The target is sarcosine oxidase subunit gamma from Candidatus Pelagibacterales.

Target sequence: MLNYNSPLVKENSYSELSMKVINPIMKLIIRGKKREFLSGVGKAINMILPTESCTSSTSNDTTALWLSPDEWMILSNNVIDKNTNSYEQENHLINNISKINLGAVVDVTDQYVLINIEGKKIFDLLSTGCPFNFNDFRNKKGGVIQSLMAKIDIIVHHKEINNVNLLVRRSFSEHLYSFLSDAASRI

Starting binder sequence: QPPGSELVSPEQFVRAARTYAQPDEELSDEKLAAMLERARARGNGQVTLADFYEVDAEAADEVDRARQ

Folding the sequences together gives this model.
Amino acid sequence: MLNYNSPLVKENSYSELSMKVINPIMKLIIRGKKREFLSGVGKAINMILPTESCTSSTSNDTTALWLSPDEWMILSNNVIDKNTNSYEQENHLINNISKINLGAVVDVTDQYVLINIEGKKIFDLLSTGCPFNFNDFRNKKGGVIQSLMAKIDIIVHHKEINNVNLLVRRSFSEHLYSFLSDAASRI
Amino acid sequence: QPPGSELVSPEQFVRAARTYAQPDEELSDEKLAAMLERARARGNGQVTLADFYEVDAEAADEVDRARQ
């Protein structure tokens, strides 16, 4: 019997890899160029927004991923509590950013799924379906790239050595996870 | 630790100042160096996140005064 939230509750382990779907965390896309907007967002999340292409910044429970010169994805590190539907941290951040009113903020929490992959063979796995050359990326903690995995759009966030998060649109997440699981079993 | 206490490298400072500035702002290398020195002078030569945002706000005010 297929569970309605199967794409959100999956985990597999292999000898040199493990992967799992991460329980929902807040995800925002922000777009803006105005100085007051960028400063307001940075103050609200207690960091300087990453300004170099393909980088990220993390402060306390919040991470910002650079997507383009005027676009970032903001991730909360706090898992949304399924029992209490707690949005206190998310509401605080959304309200503070929305008050700036000089750019755009979109809550994409439910539009993207996070897949965490850990282990020595992460980039061997990704290379089975992603055309990106990971040779330099594998050594860049905090690196962010946007590419394709088996023709599905993904965002790859290199959190730390042997630890990667993939962001994928919810509608493609089951297909992507199945592809990754099959590929992981053969490498 | 306290909000805004995280350290900012000189390279991070300059890159952020350029990015936060509007494209039509006159942000010369000399102005960037002066902004960095103002941030350093607030403490013992190290620049915090709070220092960056204070200096960035001063720069924004200077632009506003120069054009009305």
């Amino acid at each position: 019997m297929l569970n309605y939230n199967s794409p959100l509750v999956k985990e597999n382990s292999y000898s040199e890899l493990s992967m799992k779907v991460i329980n929902p965390i807040m995800k925002l896309i922000i777009r803006g160029k105005k100085r007051e907007f960028l400063s307001g967002v940075g103050k609200a999340i207690n960091m300087i927004l990453p300004t170099e292409s393909c980088t990220s910044s993390t402060s306390n429970d919040t991470t910002a991923l650079w997507l383009s010169p005027d676009e970032w994805m903001i991730l909360s590190n706090n898992v949304i509590d399924k029992n209490t539907n707690s949005y206190e941290q998310e509401n605080h951040l959304i309200n503070n950013i929305s008050k700036i009113n000089l750019g755009a903020v979109v809550d994409v929490t439910d539009q993207y799924v996070l897949i965490n992959i850990e282990g020595k063979k992460i980039f061997d796995l990704l290379s089975t379906g992603c055309p990106f050359n990971f040779n330099d990326f594998r050594n860049k903690k905090g690196g962010v790239i946007q590419s394709l995995m088996a023709k599905i759009d993904i965002i790859v966030h290199h959190k730390e050595i042997n630890n990667v998060n993939l962001l994928v649109r919810r509608s493609f997440s089951e297909h992507l996870y199945s592809f990754l699981s099959d590929a992981a079993s053969r490498i | 630790q306290p909000p805004g206490s995280e350290l900012v490298s000189p390279e991070q400072f300059v890159r952020a100042a350029r990015t936060y500035a509007q494209p039509d702002e006159e942000l010369s290398d000399e102005k960037l160096a002066a902004m960095l020195e103002r941030a350093r002078a607030r403490g013992n030569g190290q620049v915090t996140l709070a220092d960056f945002y204070e200096v960035d706000a001063e720069a924004a005010d200077e632009v506003d005064r120069a054009r009305q």

All structures and outcomes here are computed rather than measured, so every verdict on binding is a prediction drawn from a modeled interface.

How does the starting binder, the first parent, respond to F52Y+D56P?

Prediction: This variant is a much poorer predicted binder and cannot be placed reliably on the target. In the parent's third helix, F52 rests against target I48 and D56 forms a salt bridge with target R35. Proline removes that charge and may distort the helix, while tyrosine adds a polar group to a hydrophobic contact. Either could be responsible.

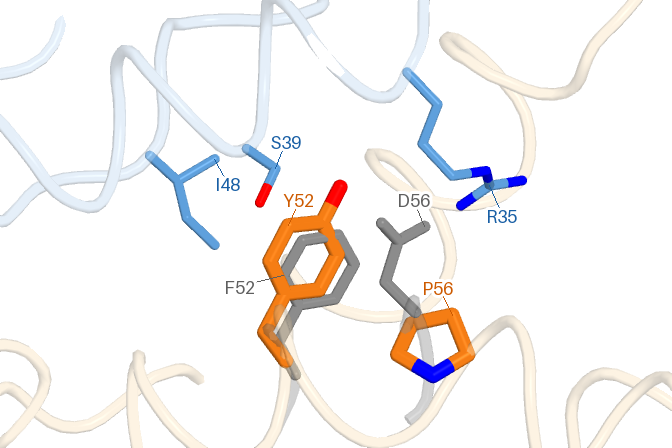
D56P and F52Y near target R35, S39 and I48, with old side chains gray, new ones orange and target residues blue. Dashes in these pictures mark polar contacts in a single prediction; the text counts only contacts that most of the models share.

What follows from Y53R+A60Q, both in helix 3?

Prediction: The result is a far poorer predicted binder with an uncertain pose. The parent's Y53 covers target S39, G42 and K43 and hydrogen-bonds to the target's M47 backbone, while A60 meets target R35. Arginine may suit the neighborhood of K43 badly, and glutamine may crowd R35.

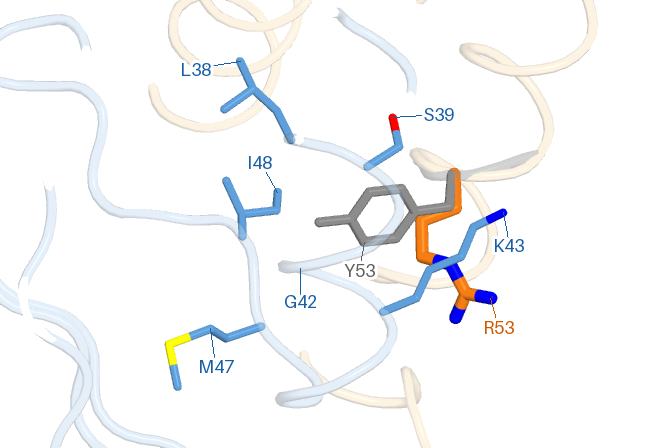
Y53R laid onto the parent's pose, with target L38, S39, G42, K43, M47 and I48.

What about A60V alone?

Prediction: This too is a much poorer predicted binder. Both side chains touch target R35, so the contacts do not explain the drop. Valine's branching may fit badly here or weaken the helix.

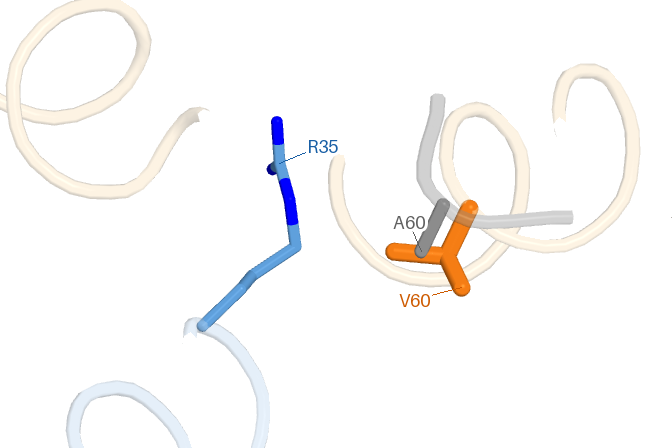
A60V beside target R35.

How do the loop edits E6Q+E25P fare?

Prediction: They give a better predicted binder, which becomes the parent. E6 only grazes target N46 and S59, whereas Q6, whose amide can donate hydrogen bonds, forms one with the N46 backbone. The variant gains even though P25 gives up a salt bridge to target R35.

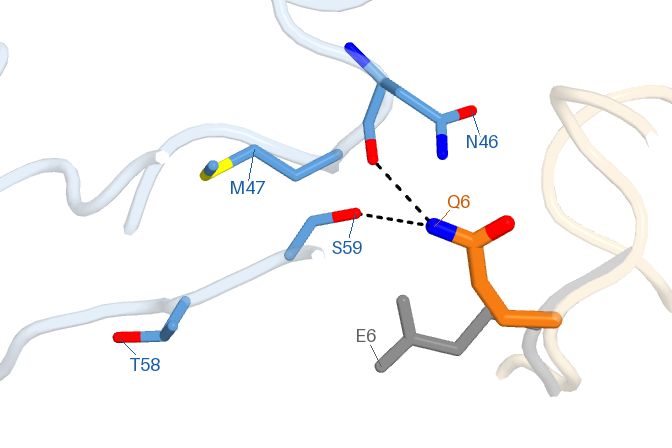
E6Q with target N46, M47, T58 and S59.

What happens with Q12E+T19V+Y53F+D56Y?

Prediction: The variant is a far poorer predicted binder. In helix 1, E12 loses contact with target I48, while V19 still meets target T51. F53 cannot hydrogen-bond to target M47, and Y56 drops the salt bridge to target R35 and a hydrogen bond to target S39. New links from binder P2 and D64 apparently fail to offset these and other losses.

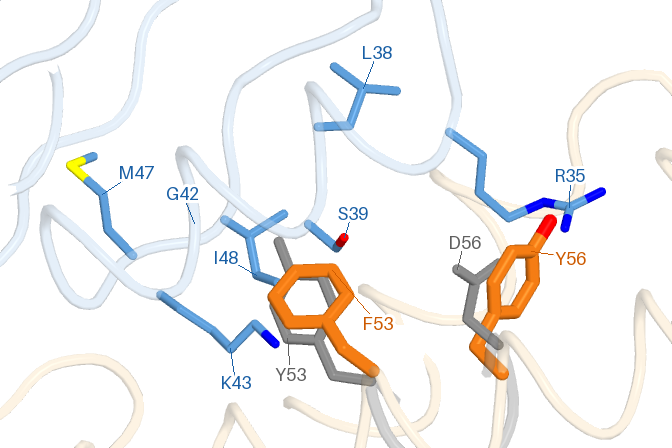
Y53F and D56Y with target R35, L38, S39, G42, K43, M47 and I48.

And Y53F by itself?

Prediction: It yields a poorer predicted binder. The ring stays against target G42 and K43 but loses target S39 and the hydrogen bond to the M47 backbone. Other contacts shift too, yet only a hydroxyl has been removed, suggesting that it helps seat helix 3.

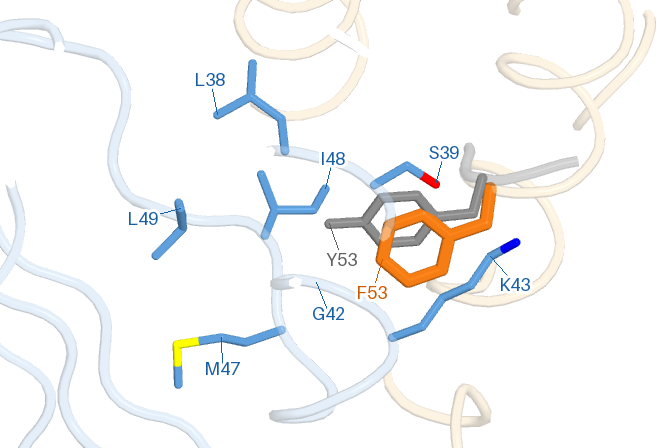
Y53F with target L38, S39, G42, K43, M47, I48 and L49.

How does V8D+F52L compare with the parent?

Prediction: It is a much poorer predicted binder, with no dependable placement. The parent's loop residue V8 and helical F52 both lean on target I48. A charge and a smaller side chain probably spoil this hydrophobic cluster, though their shares are unknown.

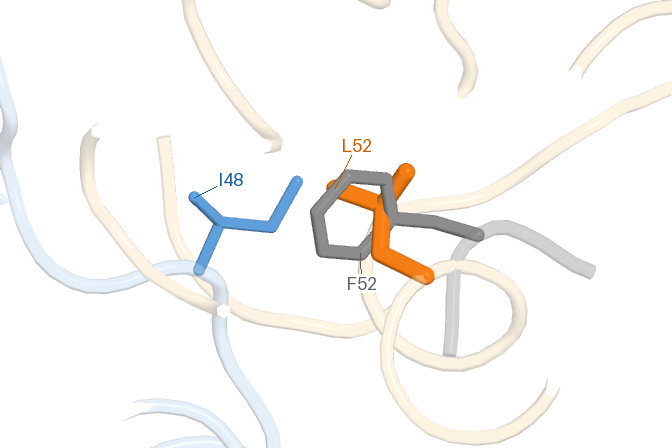
F52L laid onto the parent's pose beside target I48.

What does P3A+D56H do?

Prediction: Again the variant is a far poorer predicted binder whose pose is unresolved. Loop residue P3 only brushes target N46, while D56 bonds to target R35 and S39. Losing its negative charge is a plausible cause, but the edits are not tested separately.

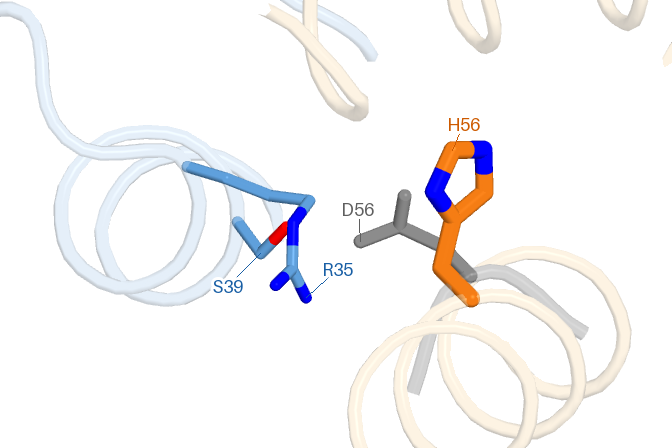
D56H with target R35 and S39.

How does Y20F, in helix 1, turn out?

Prediction: A better predicted binder results, and it becomes the parent. Y20 touches target L38 and S39 and hydrogen-bonds to the backbone of target L49. F20 gives up that bond but also reaches target R35 and I48, while binder D56 loses its bond to S39. The ring may settle better into this partly hydrophobic patch without a hydroxyl.

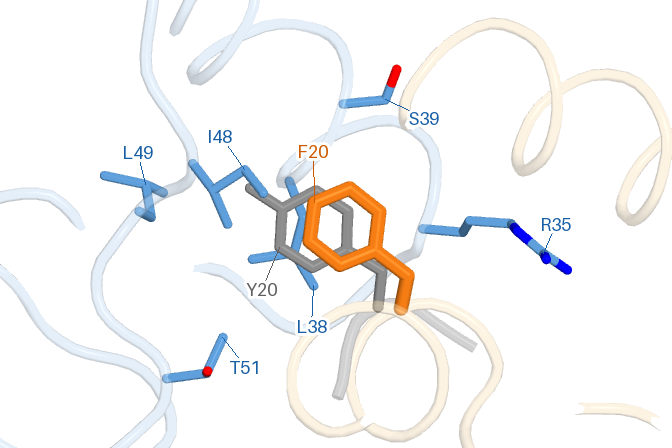
Y20F with target R35, L38, S39, I48, L49 and T51.

What is the effect of A21L, in the adjoining loop?

Prediction: This is a much poorer predicted binder. Both residues merely skim target R35, leaving the loss unexplained by contacts. Leucine might disturb the binder's own loop.

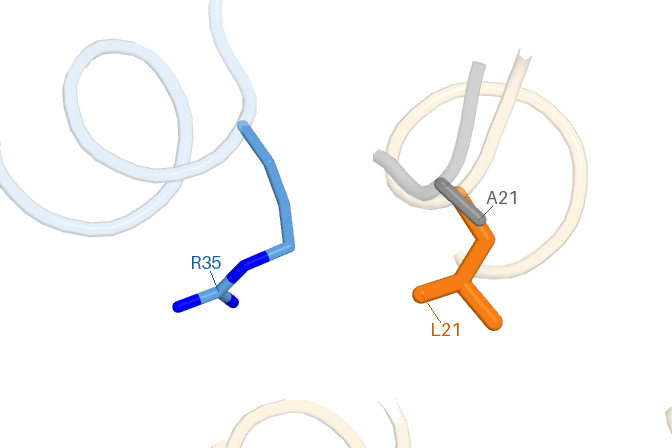
A21L beside target R35.

What comes of reversing an earlier edit with P25E?

Prediction: The variant is about as good a predicted binder as the parent, which stays. E25 restores the salt bridge to target R35, but exposed ion pairs often add little. This suggests that E6Q drove the earlier gain.

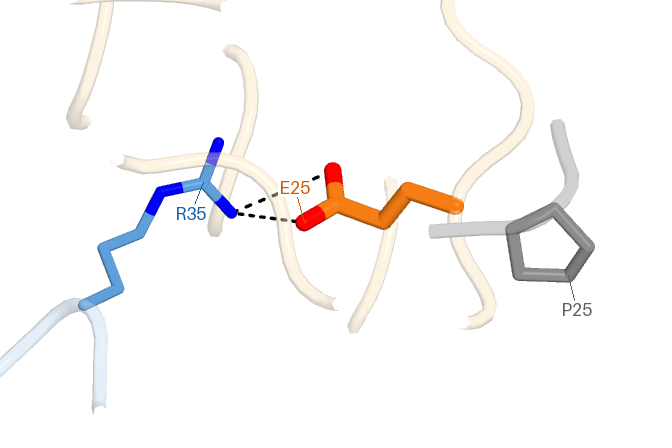
P25E beside target R35.

Where does Q12L+Q22E+P25E+D51G land?

Prediction: It is a better predicted binder, and all its edits pass to the new parent. L12 replaces a polar side chain against target I48 with a hydrophobic one. Loop residue E22 comes just within reach of target R35, E25 regains its salt bridge, and position 51 in helix 3 stays clear of the target. Q12L is a plausible contributor, but is never tested alone.

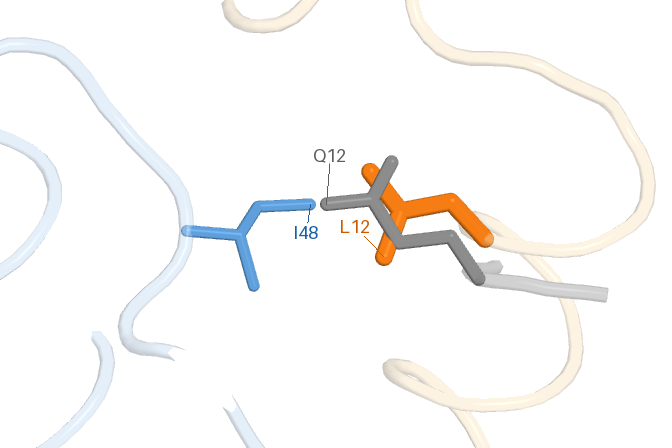
Q12L beside target I48.

How does Q6P+E22Q+E25D+D56E perform?

Prediction: The variant is a far poorer predicted binder. P6 touches target N46 but loses Q6's hydrogen bonds to N46 and S59. Around target R35, Q22 remains marginal, the shorter D25 loses its salt bridge and E56 keeps one. The missing bonds at position 6 are a likely, though unproven, cause.

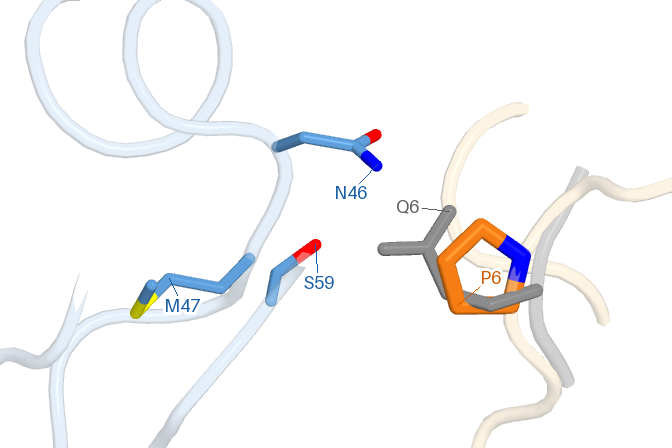
Q6P with target N46, M47 and S59.

What do A16L+L49V bring?

Prediction: They make a much poorer predicted binder. L16 in helix 1 still meets target I48, while V49 in helix 3 keeps target M47 and I48 but no longer reaches N46. Binder Y53 gains contact with I48, V8 and L12 lose it, and Q6 loses its bond to the N46 backbone. The resized side chains seem to disrupt a close fit.

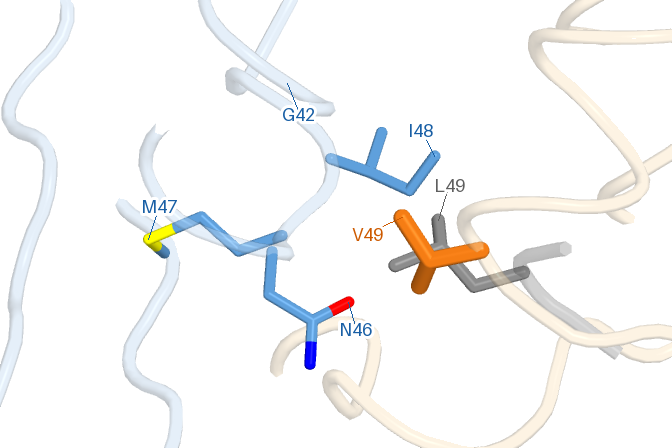
L49V with target G42, N46, M47 and I48.

What happens when helix 3 carries L49W+Y53N+A60L+V63Q?

Prediction: The outcome is a far poorer predicted binder in a shifted pose. W49 additionally reaches target G42 and L60 reaches target E36, while position 63 stays peripheral. N53 hydrogen-bonds to target S39 instead of M47. The binder's N-terminus finds new partners, but G4 and Q6 lose bonds to target N46 and V8 leaves target I48. The added bulk may displace the binder.

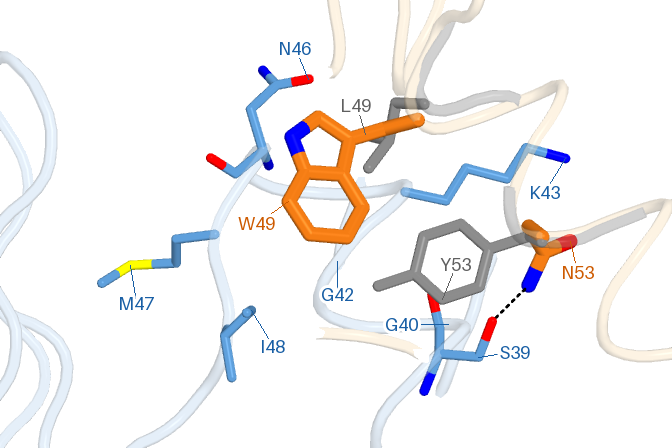
L49W and Y53N, with the parent laid onto the new pose, near target S39, G40, G42, K43, N46, M47 and I48.

How does P3R+F20I compare?

Prediction: It is a poorer predicted binder, so the parent stays. R3 adds hydrogen bonds to the backbone of target K43 and A44, and binder D56 adds others to target R35 and S39. However, I20 retains only target L38, losing R35 and S39. The ring's lost coverage may outweigh the new bonds.

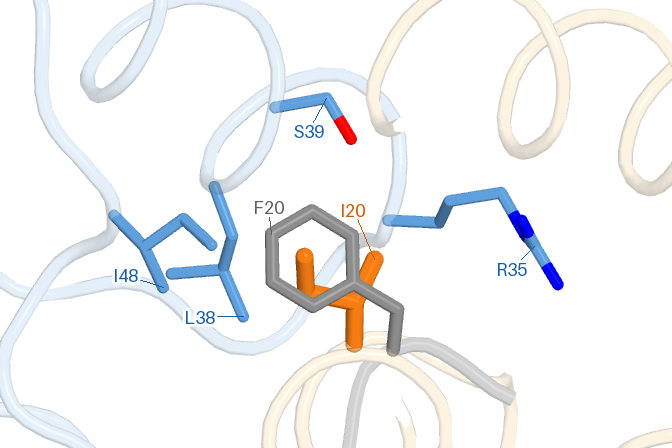
F20I with target R35, L38, S39 and I48.

The best design carries E6Q+Q12L+Y20F+Q22E+D51G, with E25 restored. It is a far better predicted binder than the start, with a confidently modeled interface.

Final sequence: QPPGSQLVSPELFVRAARTFAEPDEELSDEKLAAMLERARARGNGQVTLAGFYEVDAEAADEVDRARQ

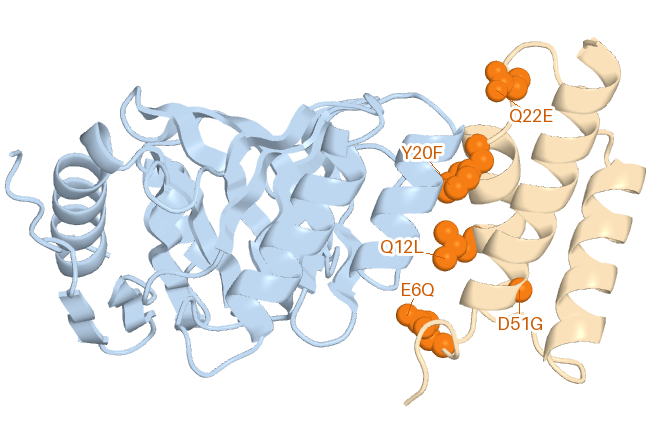
The final complex, with the target pale blue, the binder pale orange and side chains that differ from the start as orange spheres.

The predictions favor enclosing target I48 with the binder's hydrophobic V8, L12, A16, L49 and F52. They favor phenylalanine at binder position 20 against target L38 and S39, and tyrosine at 53, covering target G42 and K43 and bonding to the M47 backbone. Binder Q6 and the G4 backbone hold target N46, while R15 and T19 meet target E52 and T51. Beside target R35, the preferred binder has aspartate at 56 and alanine at 21 and 60, with the salt bridge from E25 apparently optional.

The predictions argue against enlarging those alanines or removing the Y53 hydroxyl. Less certainly, because the edits come in combinations, they also disfavor replacing D56, putting charges beside target I48, and resizing the binder's side chains at 16, 49 and 52.